MAQDHGAMPDVSGEWEMSVEGGFGMLELTVDGYNISGFITLGDHGRLAVHSAKFDGHELYFEMSMEEVTLVFRGRVNGDEYVGEISGPHEMPNMVFTAKRTSR Target, the DUF1579 domain-containing protein from Gemmatimonadota bacterium:
PPPFIPPGRLLQMGPEELIELAREARRALERAYRRARRRGSPRAEELLRRYRKIERALEALERGDDDRAVIAAISALMLAYYLLRRVEREERR Starting binder design:No binder in this document has been made or tested; the structures are computer models, and every effect on binding is a prediction.

Structure prediction before any mutation:
């Protein structure tokens, strides 16, 4: 039986995230068009994800740490998510990779 | 000025490294504040605000507070780096 190629998989699940060799965890929940979740940086606390959207190829979301908002933008291919993190003006972008480890 | 720390490294640092970096940032902010105040620069208020944020974050980290102290420290350090870099550029003009 051929795989179903007509449905785009959602991005829900737990993703092990790497930022310049470090680590984190991204947990995403999809409910219809709404995407919500949390990101954990290393062993530090869990931060809510907001403004998340996925068009079938690009996954975008934001995360705020008090006065700083980081923007995550990247491409999803199966269980891989690769992109860049942008911060306030003049902060250099950071490359991230993520791999889904559970759905 | 303290050594430049890329933002990606800040996100990966534990409390001990953040304490050391926050102490360096506090010294750099104090020096920049004193220069700005002597010159009557409008940057003095911003520098003092960042200094106070770093000081609070450092106190929380040194008490061994929870993950919230670490998140606040990372945020404070990112903003301090941005301001110090901008001030340094302005002073070189």
């Amino acid at each position: 039986m051929a795989q179903d190629h007509g449905a785009m998989p959602d991005v829900s699940g737990e993703w092990e995230m790497s930022v310049e060799g470090g680590f984190g965890m991204l947990e995403l929940t999809v409910d219809g068009y709404n995407i919500s979740g949390f990101i954990t940086l290393g062993d530090h606390g869990r931060l809510a994800v907001h403004s998340a959207k996925f068009d079938g190829h690009e996954l975008y979301f934001e995360m705020s740490m008090e006065e700083v908002t980081l923007v995550f933008r990247g491409r999803v291919n199966g269980d891989e998510y690769v992109g860049e993190i942008s911060g306030p003006h003049e902060m250099p972008n950071m490359v991230f990779t993520a791999k889904r480890t559970s759905r | 000025p303290p050594p430049f720390i890329p933002p990606g490294r800040l996100l990966q640092m534990g409390p001990e490294e953040l304490i050391e970096l926050a102490r360096e940032a506090r010294r750099a902010l104090e020096r920049a504040y004193r220069r700005a105040r002597r010159r009557g620069s409008p940057r003095a208020e911003e520098l003092l605000r960042r200094y106070r944020k770093i000081e609070r974050a450092l106190e929380a980290l040194e008490r061994g507070d929870d993950d919230r102290a670490v998140i606040a420290a990372i945020s404070a350090l990112m903003l301090a780096y941005y301001l110090l870099r901008r001030v340094e550029r302005e002073e070189r003009r």

## Candidate 1: positions 11 and 12

Problem: The parent is the starting design. Two mutations are made together on the binder's helix 1: leucine 11 to glutamine and glutamine 12 to arginine. In the parent, Leu11 packs on the target's Leu41, Met65, Leu70 and Met94, while Gln12 rests against the target's Gly22. Is this pair expected to increase the affinity of the binder for the target?

Solution: No; a large decrease is expected. Gln11 keeps only Leu41 from the old set. Its side chain hydrogen-bonds to the backbone of the target's Phe23, and its own backbone bonds to His44. Arg12 hydrogen-bonds to the backbone of Gly21, and the binder's Arg86 now touches Glu90. The likely reason is that a polar side chain replaces an oily one among oily target residues, though the share of Arg12 is unknown. The parent stays.

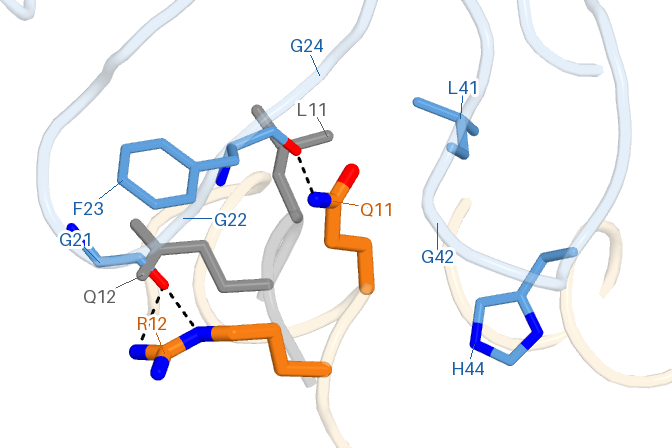
Leucine 11 to glutamine and glutamine 12 to arginine, with the old side chains in gray, the new ones in orange and target residues including Leu41, Gly22 and His44 in blue. Dashes in these pictures mark polar contacts in a single prediction; the discussion ignores those that don't recur across predictions.

## Candidate 2: positions 8 and 28

Problem: Glycine 8 to serine falls on helix 1, and alanine 28 to glycine on helix 2. Gly8 only grazes the target's Glu20 and Met94, and Ala28 has no steady contact with the target. Does the double variant still hold onto the target as well as before?

Solution: Yes, and even better, by prediction. Ser8 now hydrogen-bonds to the target's Glu20 and packs on both Glu20 and Met94. Gly28, like Ala28, makes no steady contact. The gain probably comes from the small polar side chain at position 8, which glycine lacks, but the two mutations are not separated. This candidate becomes the parent, so Ser8 and Gly28 are carried forward.

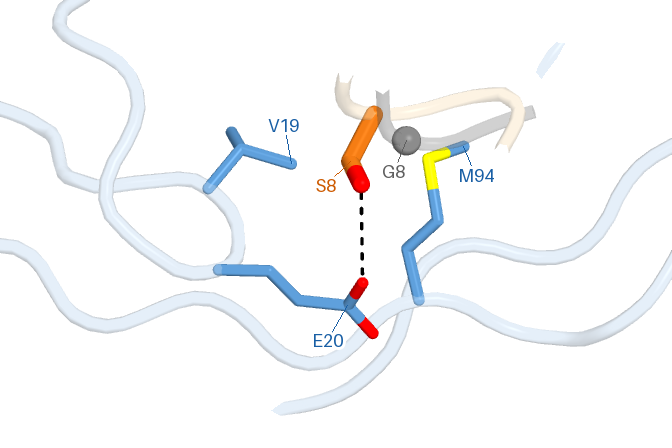
Glycine 8 to serine, shown with the target's Val19, Glu20 and Met94.

## Candidate 3: positions 53, 67 and 71

Problem: Lysine 53 to arginine is on helix 3; aspartate 67 to proline and isoleucine 71 to alanine are on helix 4. In the parent, Lys53 forms a salt bridge with the target's Glu67, Asp67 lightly grazes the target's His44 and Gly45, and Ile71 packs on Leu47 and Met65. Is the triple mutation harmful or helpful?

Solution: Neither, apparently; predicted binding is about the same. Arg53 keeps the salt bridge to Glu67, as expected when one positive charge replaces another. Pro67 has no steady contact, and Ala71 keeps Met65 but loses Leu47. The binder's Ser75 gains a hydrogen bond to the backbone of the target's Val68. Small effects could be cancelling here. The parent is unchanged.

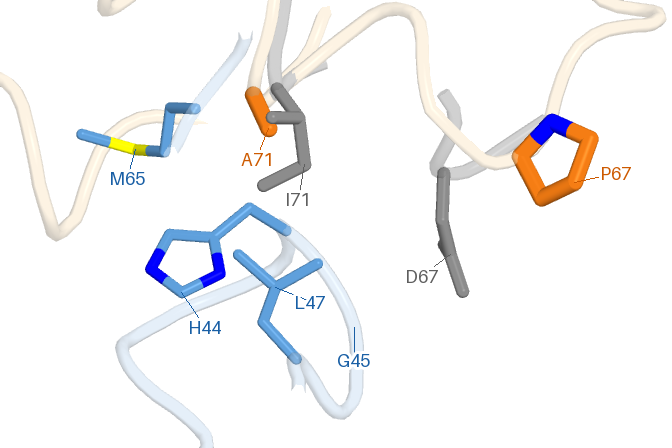
Isoleucine 71 to alanine and aspartate 67 to proline, shown with the target's His44, Gly45, Leu47 and Met65.

## Candidate 4: positions 4, 8 and 82

Problem: The mutations are phenylalanine 4 to isoleucine in the leading loop, serine 8 to leucine on helix 1, and tyrosine 82 to asparagine on helix 4. Phe4 packs on the target's Pro92. Ser8 bonds to Glu20 and also touches Met94. Tyr82 lies against His89 and Glu90. How does the triple variant stack up against the parent on binding?

Solution: Roughly level, according to the prediction. Ile4 still packs on Pro92. Leu8 gives up Glu20 and Met94 for the target's Val19, Leu41 and Ile85. Asn82 touches Pro88 and Glu90 and hydrogen-bonds to the backbone of His89 and Glu90, while the binder's Arg85 and Arg86 also reach Glu90. New contacts may be making up for the lost ones. The parent stays in place.

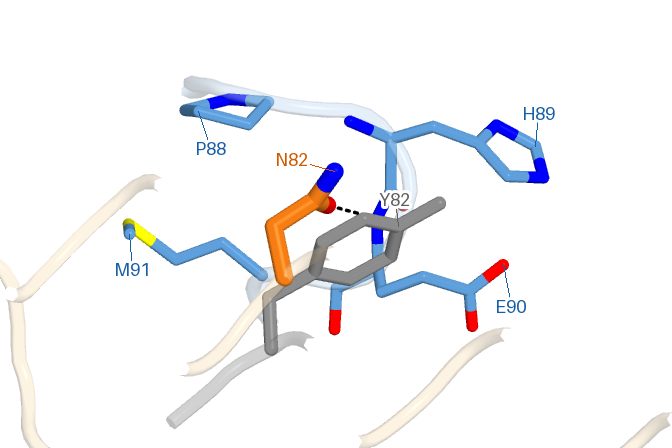
Tyrosine 82 to asparagine, shown with the target's Pro88, His89, Glu90 and Met91.

## Candidate 5: positions 8, 50 and 75

Problem: Serine 8 to aspartate is on helix 1, arginine 50 to isoleucine on helix 3, and serine 75 to alanine on helix 4. Ser8 bonds to the target's Glu20 and packs on it and Met94. Arg50 forms a salt bridge with Glu67. Ser75 hydrogen-bonds to the backbone of Met65 and packs on Met65 and Val68. Is this combination expected to increase the affinity of the binder for the target?

Solution: No; a decrease is expected. Asp8 touches only Val19, Ile50 has no steady contact, and Ala75 keeps its packing but not its hydrogen bond. The binder's Met78 also loses the target's Met91. Arg49 and Lys53 pick up salt bridges with Glu67 and Glu66, evidently without full compensation. One likely factor is charge: Asp8 is negative, like the nearby Glu20. No single mutation can be blamed, and the parent remains.

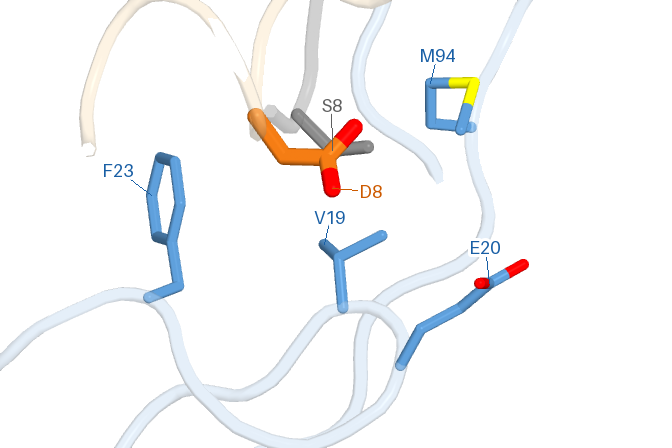
Serine 8 to aspartate, shown with the target's Val19, Glu20, Phe23 and Met94.

## Candidate 6: positions 7, 53 and 72

Problem: Here proline 7 becomes alanine on helix 1, lysine 53 becomes arginine on helix 3, and alanine 72 becomes glutamine on helix 4. Pro7 packs on the target's Met91 and Met94, Lys53 pairs with Glu67, and Ala72 just brushes Glu66. Does the variant with proline 7 to alanine, lysine 53 to arginine and alanine 72 to glutamine still hold onto the target as well as before?

Solution: No, it is predicted to hold on far less well. Yet the listed contacts look healthy: Ala7 still packs on Met91 and Met94, Arg53 forms salt bridges with both Glu66 and Glu67, and Gln72 packs on Glu66. The one recorded loss is between the binder's Met78 and the target's Met91. That hardly explains so large a drop, and the mutations are not separated. The parent is kept.

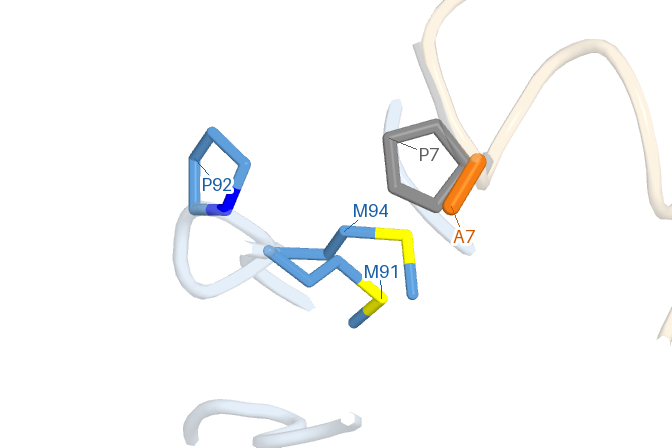
Proline 7 to alanine, shown with the target's Met91, Pro92 and Met94.

## Candidate 7: positions 7, 50 and 85

Problem: Proline 7 to tyrosine on helix 1 is combined with arginine 50 to glutamine on helix 3 and arginine 85 to phenylalanine on helix 4. Pro7 sits against the target's Met91 and Met94, Arg50 pairs with Glu67, and Arg85 has no steady contact. Is this trio harmful or helpful?

Solution: Harmful, apparently, and by a large predicted margin. The model finds no placement on the target that can be trusted, so no new contacts can be read. One plausible contribution is the loss of Arg50's positive charge opposite the negative Glu67, but the changes at 7 and 85 could matter as much. The parent does not change.

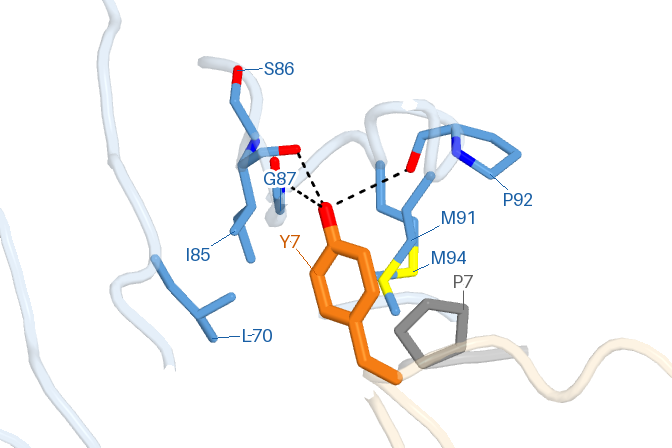
Proline 7 to tyrosine, shown with target residues including Leu70, Met91, Pro92 and Met94.

## Candidate 8: positions 4 and 71

Problem: Phenylalanine 4 to glutamate is in the leading loop, and isoleucine 71 to threonine is on helix 4. Phe4 packs on the target's Pro92; Ile71 packs on Leu47 and Met65. How does the double variant stack up against the parent on binding?

Solution: Ahead of it, by prediction. Glu4 makes no steady contact, and Thr71 keeps Met65 but not Leu47. The binder's Leu11 also loses its touch on Leu41. Contacts are lost rather than gained, so they do not explain the improvement, nor do they show which mutation brings it. This candidate is the new parent, adding Glu4 and Thr71 to Ser8 and Gly28.

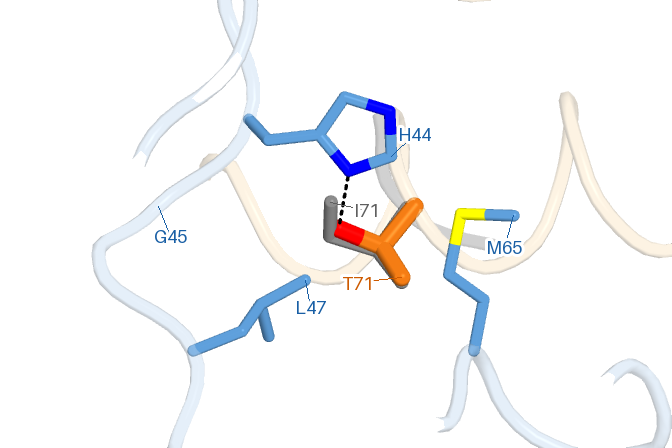
Isoleucine 71 to threonine, shown with the target's His44, Gly45, Leu47 and Met65.

## Candidate 9: positions 74 and 78

Problem: Two mutations on helix 4 each shorten an oily side chain: isoleucine 74 to valine and methionine 78 to valine. Ile74 packs on the target's Met65. Met78 spans Met65, Val68 and Met91. Is the pair expected to increase the affinity of the binder for the target?

Solution: No; a large decrease is expected. Val74 keeps Met65 and adds His44, but Val78 is left with Val68 alone. The binder's Tyr82 also loses His89. The likely reason is size: valine is too short to cover what Met78 covers. The pair alone cannot prove that position 78 is at fault. The parent holds.

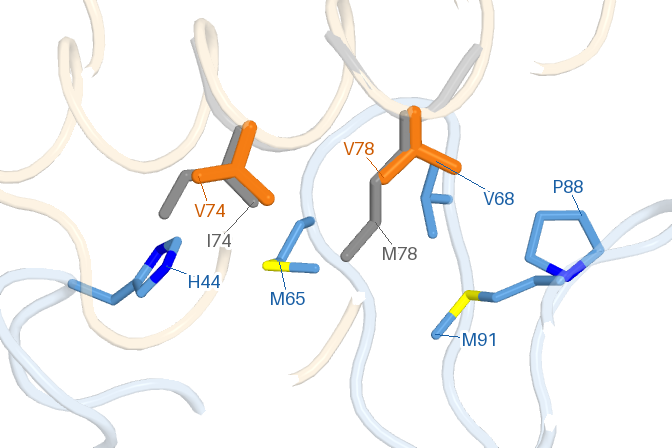
Methionine 78 to valine and isoleucine 74 to valine, shown with target residues including His44, Met65, Val68 and Met91.

## Candidate 10: positions 50 and 79

Problem: Arginine 50 to phenylalanine is on helix 3, and leucine 79 to glutamate is on helix 4. Arg50 forms a salt bridge with the target's Glu67, and Leu79 packs on Glu67 and Val68. Does the double variant still hold onto the target as well as before?

Solution: No, it is predicted to hold on far less well. Neither new side chain has a reliable modelled position, so their contacts are unknown. Charge offers a likely reason: the pair removes a positive group and adds a negative one near the target's negative Glu67. How much each mutation contributes is open. The parent is retained.

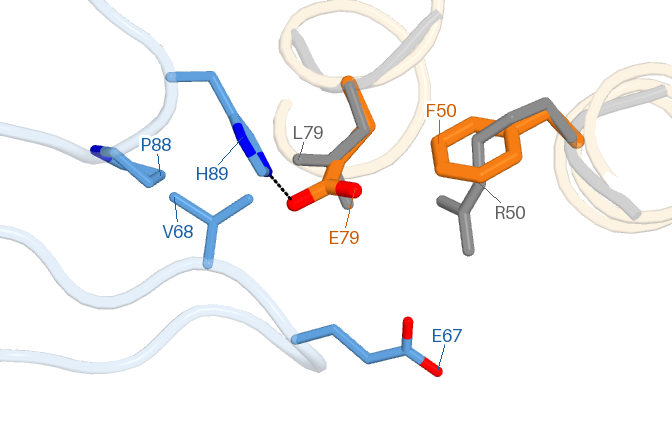
Leucine 79 to glutamate and arginine 50 to phenylalanine, shown with the target's Glu67, Val68, Pro88 and His89.

## Candidate 11: positions 7, 53 and 72

Problem: The mutations are proline 7 to serine on helix 1, lysine 53 to arginine on helix 3 and alanine 72 to serine on helix 4. Pro7 packs on the target's Met91, Pro92 and Met94. Lys53 has only a faint contact with Glu67, and Ala72 packs on Glu66. Is the combination harmful or helpful?

Solution: Harmful, apparently, with a large predicted loss. The modelled complex is too uncertain to say what the new residues touch. Serine is more polar than proline and may suit the two methionines poorly, but this remains a guess while three mutations travel together. The parent carries on.

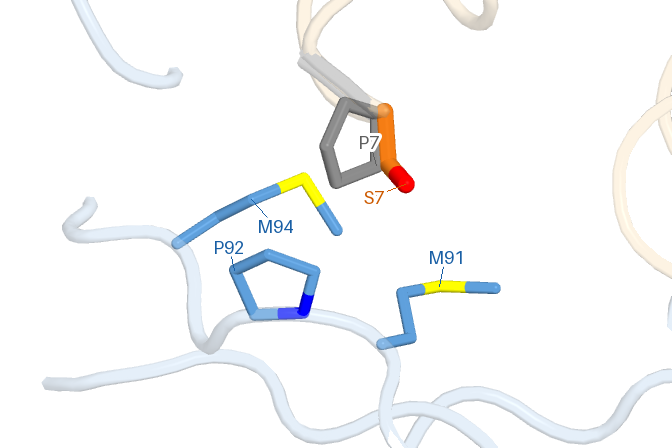
Proline 7 to serine, with the variant laid onto the earlier design's pose, shown with the target's Met91, Pro92 and Met94.

## Candidate 12: positions 11 and 50

Problem: Leucine 11 to phenylalanine on helix 1 joins arginine 50 to lysine on helix 3. Leu11 packs on the target's Met65, Leu70 and Met94; Arg50 pairs with Glu67. How does the double variant stack up against the parent on binding?

Solution: Far behind it, by prediction. Phe11 touches Leu41, Met65 and Leu70 but loses Met94. Its backbone hydrogen-bonds to His44, as does that of the binder's Met13. Lys50 has no steady contact, although Lys53 gains a salt bridge with Glu66. The binder's Asp67 loses His44. Perhaps the bulkier aromatic ring fits less well than leucine, but the missing Arg50 salt bridge may matter too. The parent survives.

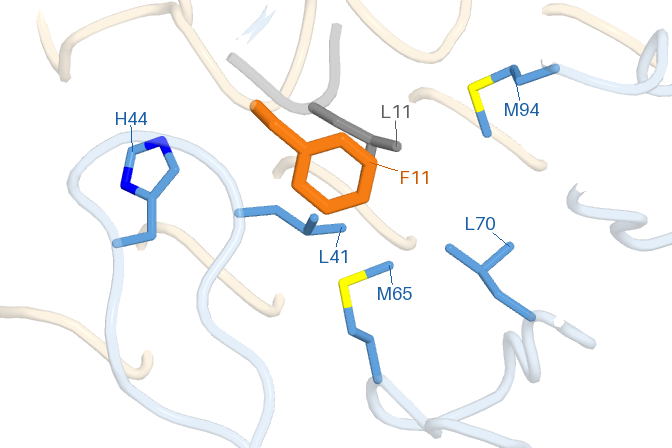
Leucine 11 to phenylalanine, shown with the target's Leu41, His44, Met65, Leu70 and Met94.

## Candidate 13: positions 72, 79 and 89

Problem: Three mutations fall on helix 4: alanine 72 to methionine, leucine 79 to alanine and arginine 89 to lysine. Ala72 packs on the target's Glu66, Leu79 on Glu67 and Val68, and Arg89 forms a salt bridge with Glu90. Is this set expected to increase the affinity of the binder for the target?

Solution: No; a large decrease is expected. The prediction gives no dependable view of the new contacts. Alanine is much smaller than leucine, so lost oily surface at position 79 is a reasonable suspect. Methionine 72 and lysine 89 cannot be cleared, however. The parent stays as it was.

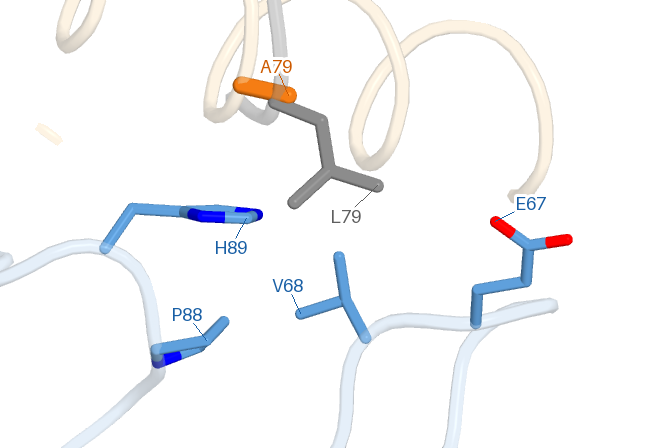
Leucine 79 to alanine, shown with the target's Glu67, Val68, Pro88 and His89.

## Candidate 14: positions 8 and 71

Problem: Serine 8 to glycine on helix 1 and threonine 71 to isoleucine on helix 4 each restore the residue of the starting design. Ser8 bonds to the target's Glu20 and packs on it and Met94; Thr71 packs on Met65. Does the double variant still hold onto the target as well as before?

Solution: No, it is predicted to hold on less well. Gly8 only skims its surroundings, including Glu20 and Met94, while Ile71 regains Leu47 beside Met65. The binder's Gln12 gains a hydrogen bond to the backbone of Phe23, and Met13 gains one from its own backbone to His44. The likely cost is the bond to Glu20, which glycine has no side chain to make, though the change at 71 may share the blame. The parent is not replaced.

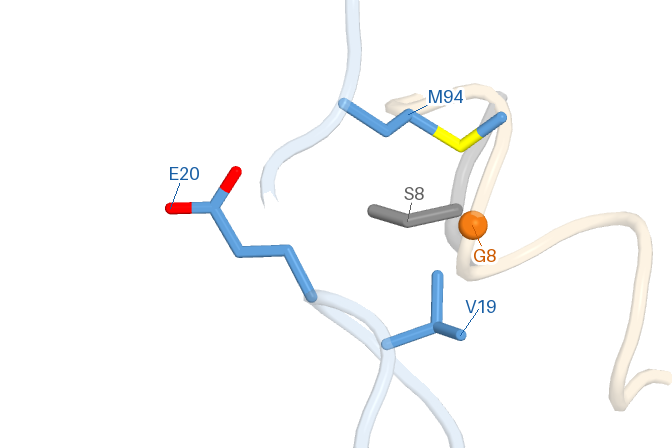
Serine 8 to glycine, shown with the target's Val19, Glu20 and Met94.

## Candidate 15: positions 2, 66 and 74

Problem: Proline 2 to valine lies in the leading loop; aspartate 66 to threonine and isoleucine 74 to valine lie on helix 4. Pro2 and Asp66 have no steady contact, and Ile74 packs on the target's Met65. Is the triple mutation harmful or helpful?

Solution: Helpful, apparently; predicted binding improves. Val74 packs on both His44 and Met65, and the backbone of the binder's Leu11 gains a hydrogen bond to His44. Thr66 comes only faintly near the target's Asp43, and Val2 touches nothing steadily. The added contact at 74 is a plausible source of the gain, but it is not isolated. This candidate becomes the parent, with Val2, Thr66 and Val74 carried forward.

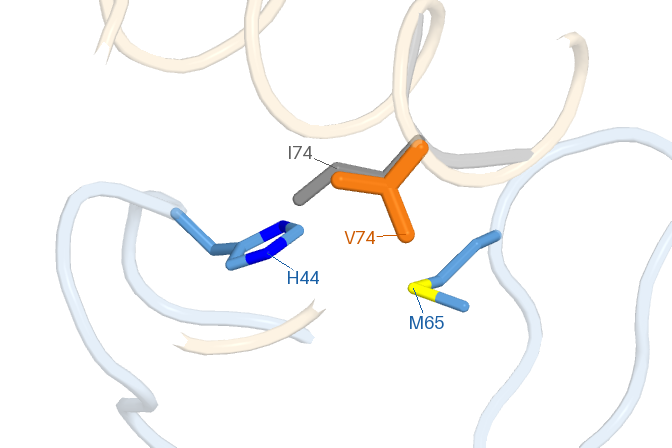
Isoleucine 74 to valine, shown with the target's His44 and Met65.

## Candidate 16: positions 12 and 67

Problem: Glutamine 12 to asparagine is on helix 1, and aspartate 67 to leucine is on helix 4. Gln12 hydrogen-bonds to the backbone of the target's Val19 and packs on Gly22. Asp67 packs on Gly45. How does the double variant stack up against the parent on binding?

Solution: Far behind it, by prediction. Asn12 barely meets Gly22 and Phe23, while Leu67 packs on His44 and Leu47. Nearby, the binder's Ser8 loses Glu20 and turns to Val19, Pro7 loses Pro92, and Thr71 gains Leu47. The shorter asparagine probably cannot replace glutamine's contacts, but Leu67 may also contribute. The parent is unaltered.

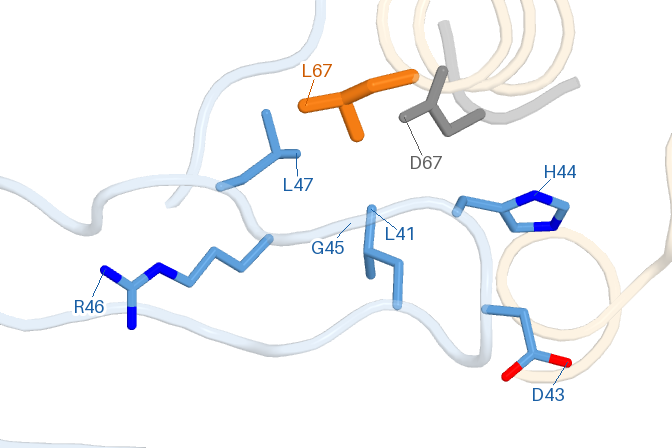
Aspartate 67 to leucine, shown with target residues including His44, Gly45 and Leu47.

## Candidate 17: positions 70, 72 and 82

Problem: All three mutations are on helix 4: valine 70 to tyrosine, alanine 72 to arginine and tyrosine 82 to glutamine. Val70 packs on the target's Asp43 and His44, Ala72 slightly touches Glu66, and Tyr82 packs on His89 and Glu90. Is this trio expected to increase the affinity of the binder for the target?

Solution: No; a large decrease is expected. Tyr70 keeps Asp43 and His44, and Arg72 gains a salt bridge with Glu66, but Gln82 keeps only His89. The binder's Leu11 gains Leu41, Thr71 gains Leu47, and Met13 gains a backbone hydrogen bond to His44. Against that, Thr71 loses its hydrogen bond to His44, and Val74 loses His44 as well. The larger Tyr70 may disturb these neighbors, but the contacts do not settle it. The parent remains.

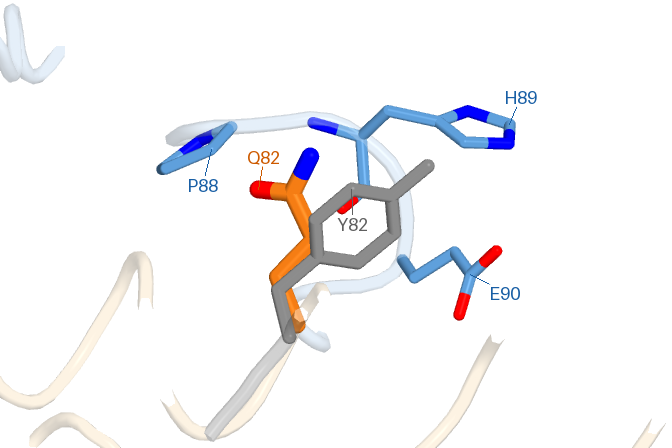
Tyrosine 82 to glutamine, shown with the target's Pro88, His89 and Glu90.

## The final design

The best design is candidate 15, predicted to bind far better than the starting design. It carries Val2, Glu4, Ser8, Gly28, Thr66, Thr71 and Val74.

Final binder design: PVPEIPPSRLLQMGPEELIELAREARRGLERAYRRARRRGSPRAEELLRRYRKIERALEALERGDTDRAVTAAVSALMLAYYLLRRVEREERR

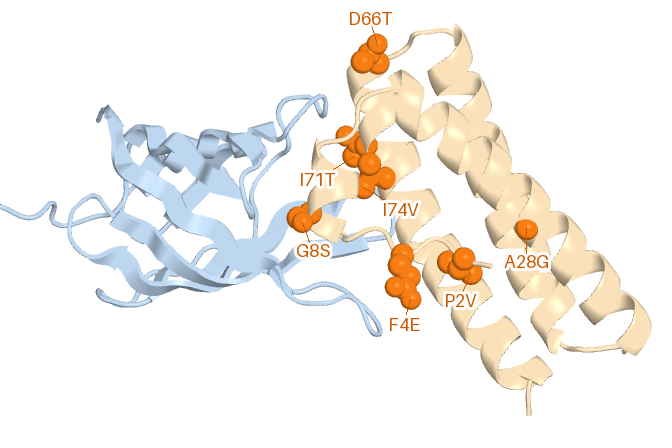
The whole final complex, with the target in pale blue, the binder in pale orange and the side chains that differ from the start as orange spheres.

## What this target wants from a binder

The predictions favor an oily core. Pro7, Leu11, Met78 and Leu79 of the binder cover the target's Met65, Val68, Leu70, Met91 and Met94. Every replacement tried at these four positions does much worse, though always alongside other mutations. The case is clearest at 78: valine at 74 appears in a large loss together with valine 78, but in a gain without it. Best avoided are polar or bulkier residues at 11, and alanine or glutamate at 79.

Around this core, the target offers negative charges. Arg50 pairs with Glu67 and Arg89 with Glu90. Every candidate that replaces Arg50, even with lysine, falls behind, again in company, so keeping arginine is the safer choice. Added positive charge is no guaranteed gain: arginine 72 makes a salt bridge, yet its candidate does much worse. All larger residues tried at 72, in mixed company, share that fate, so a small alanine is favored.

Position 8 suits a small polar side chain. Serine reaches Glu20, while glycine and aspartate appear in weaker candidates; leucine comes out level in its combination. Gln12 is best kept, since both replacements accompany large losses. Near His44 and Met65, threonine 71 and valine 74 belong to the improved designs, and Val70 and Ser75 are best left alone until tested singly.

Other positions look more forgiving. Position 4 needs no contact with the target, and position 82 accepts asparagine in one level combination, though glutamine there shares in a large loss. Position 67 tolerates proline in one combination, but leucine appears in a much weaker one. These mixed cases call for single mutations before any firm rule is drawn.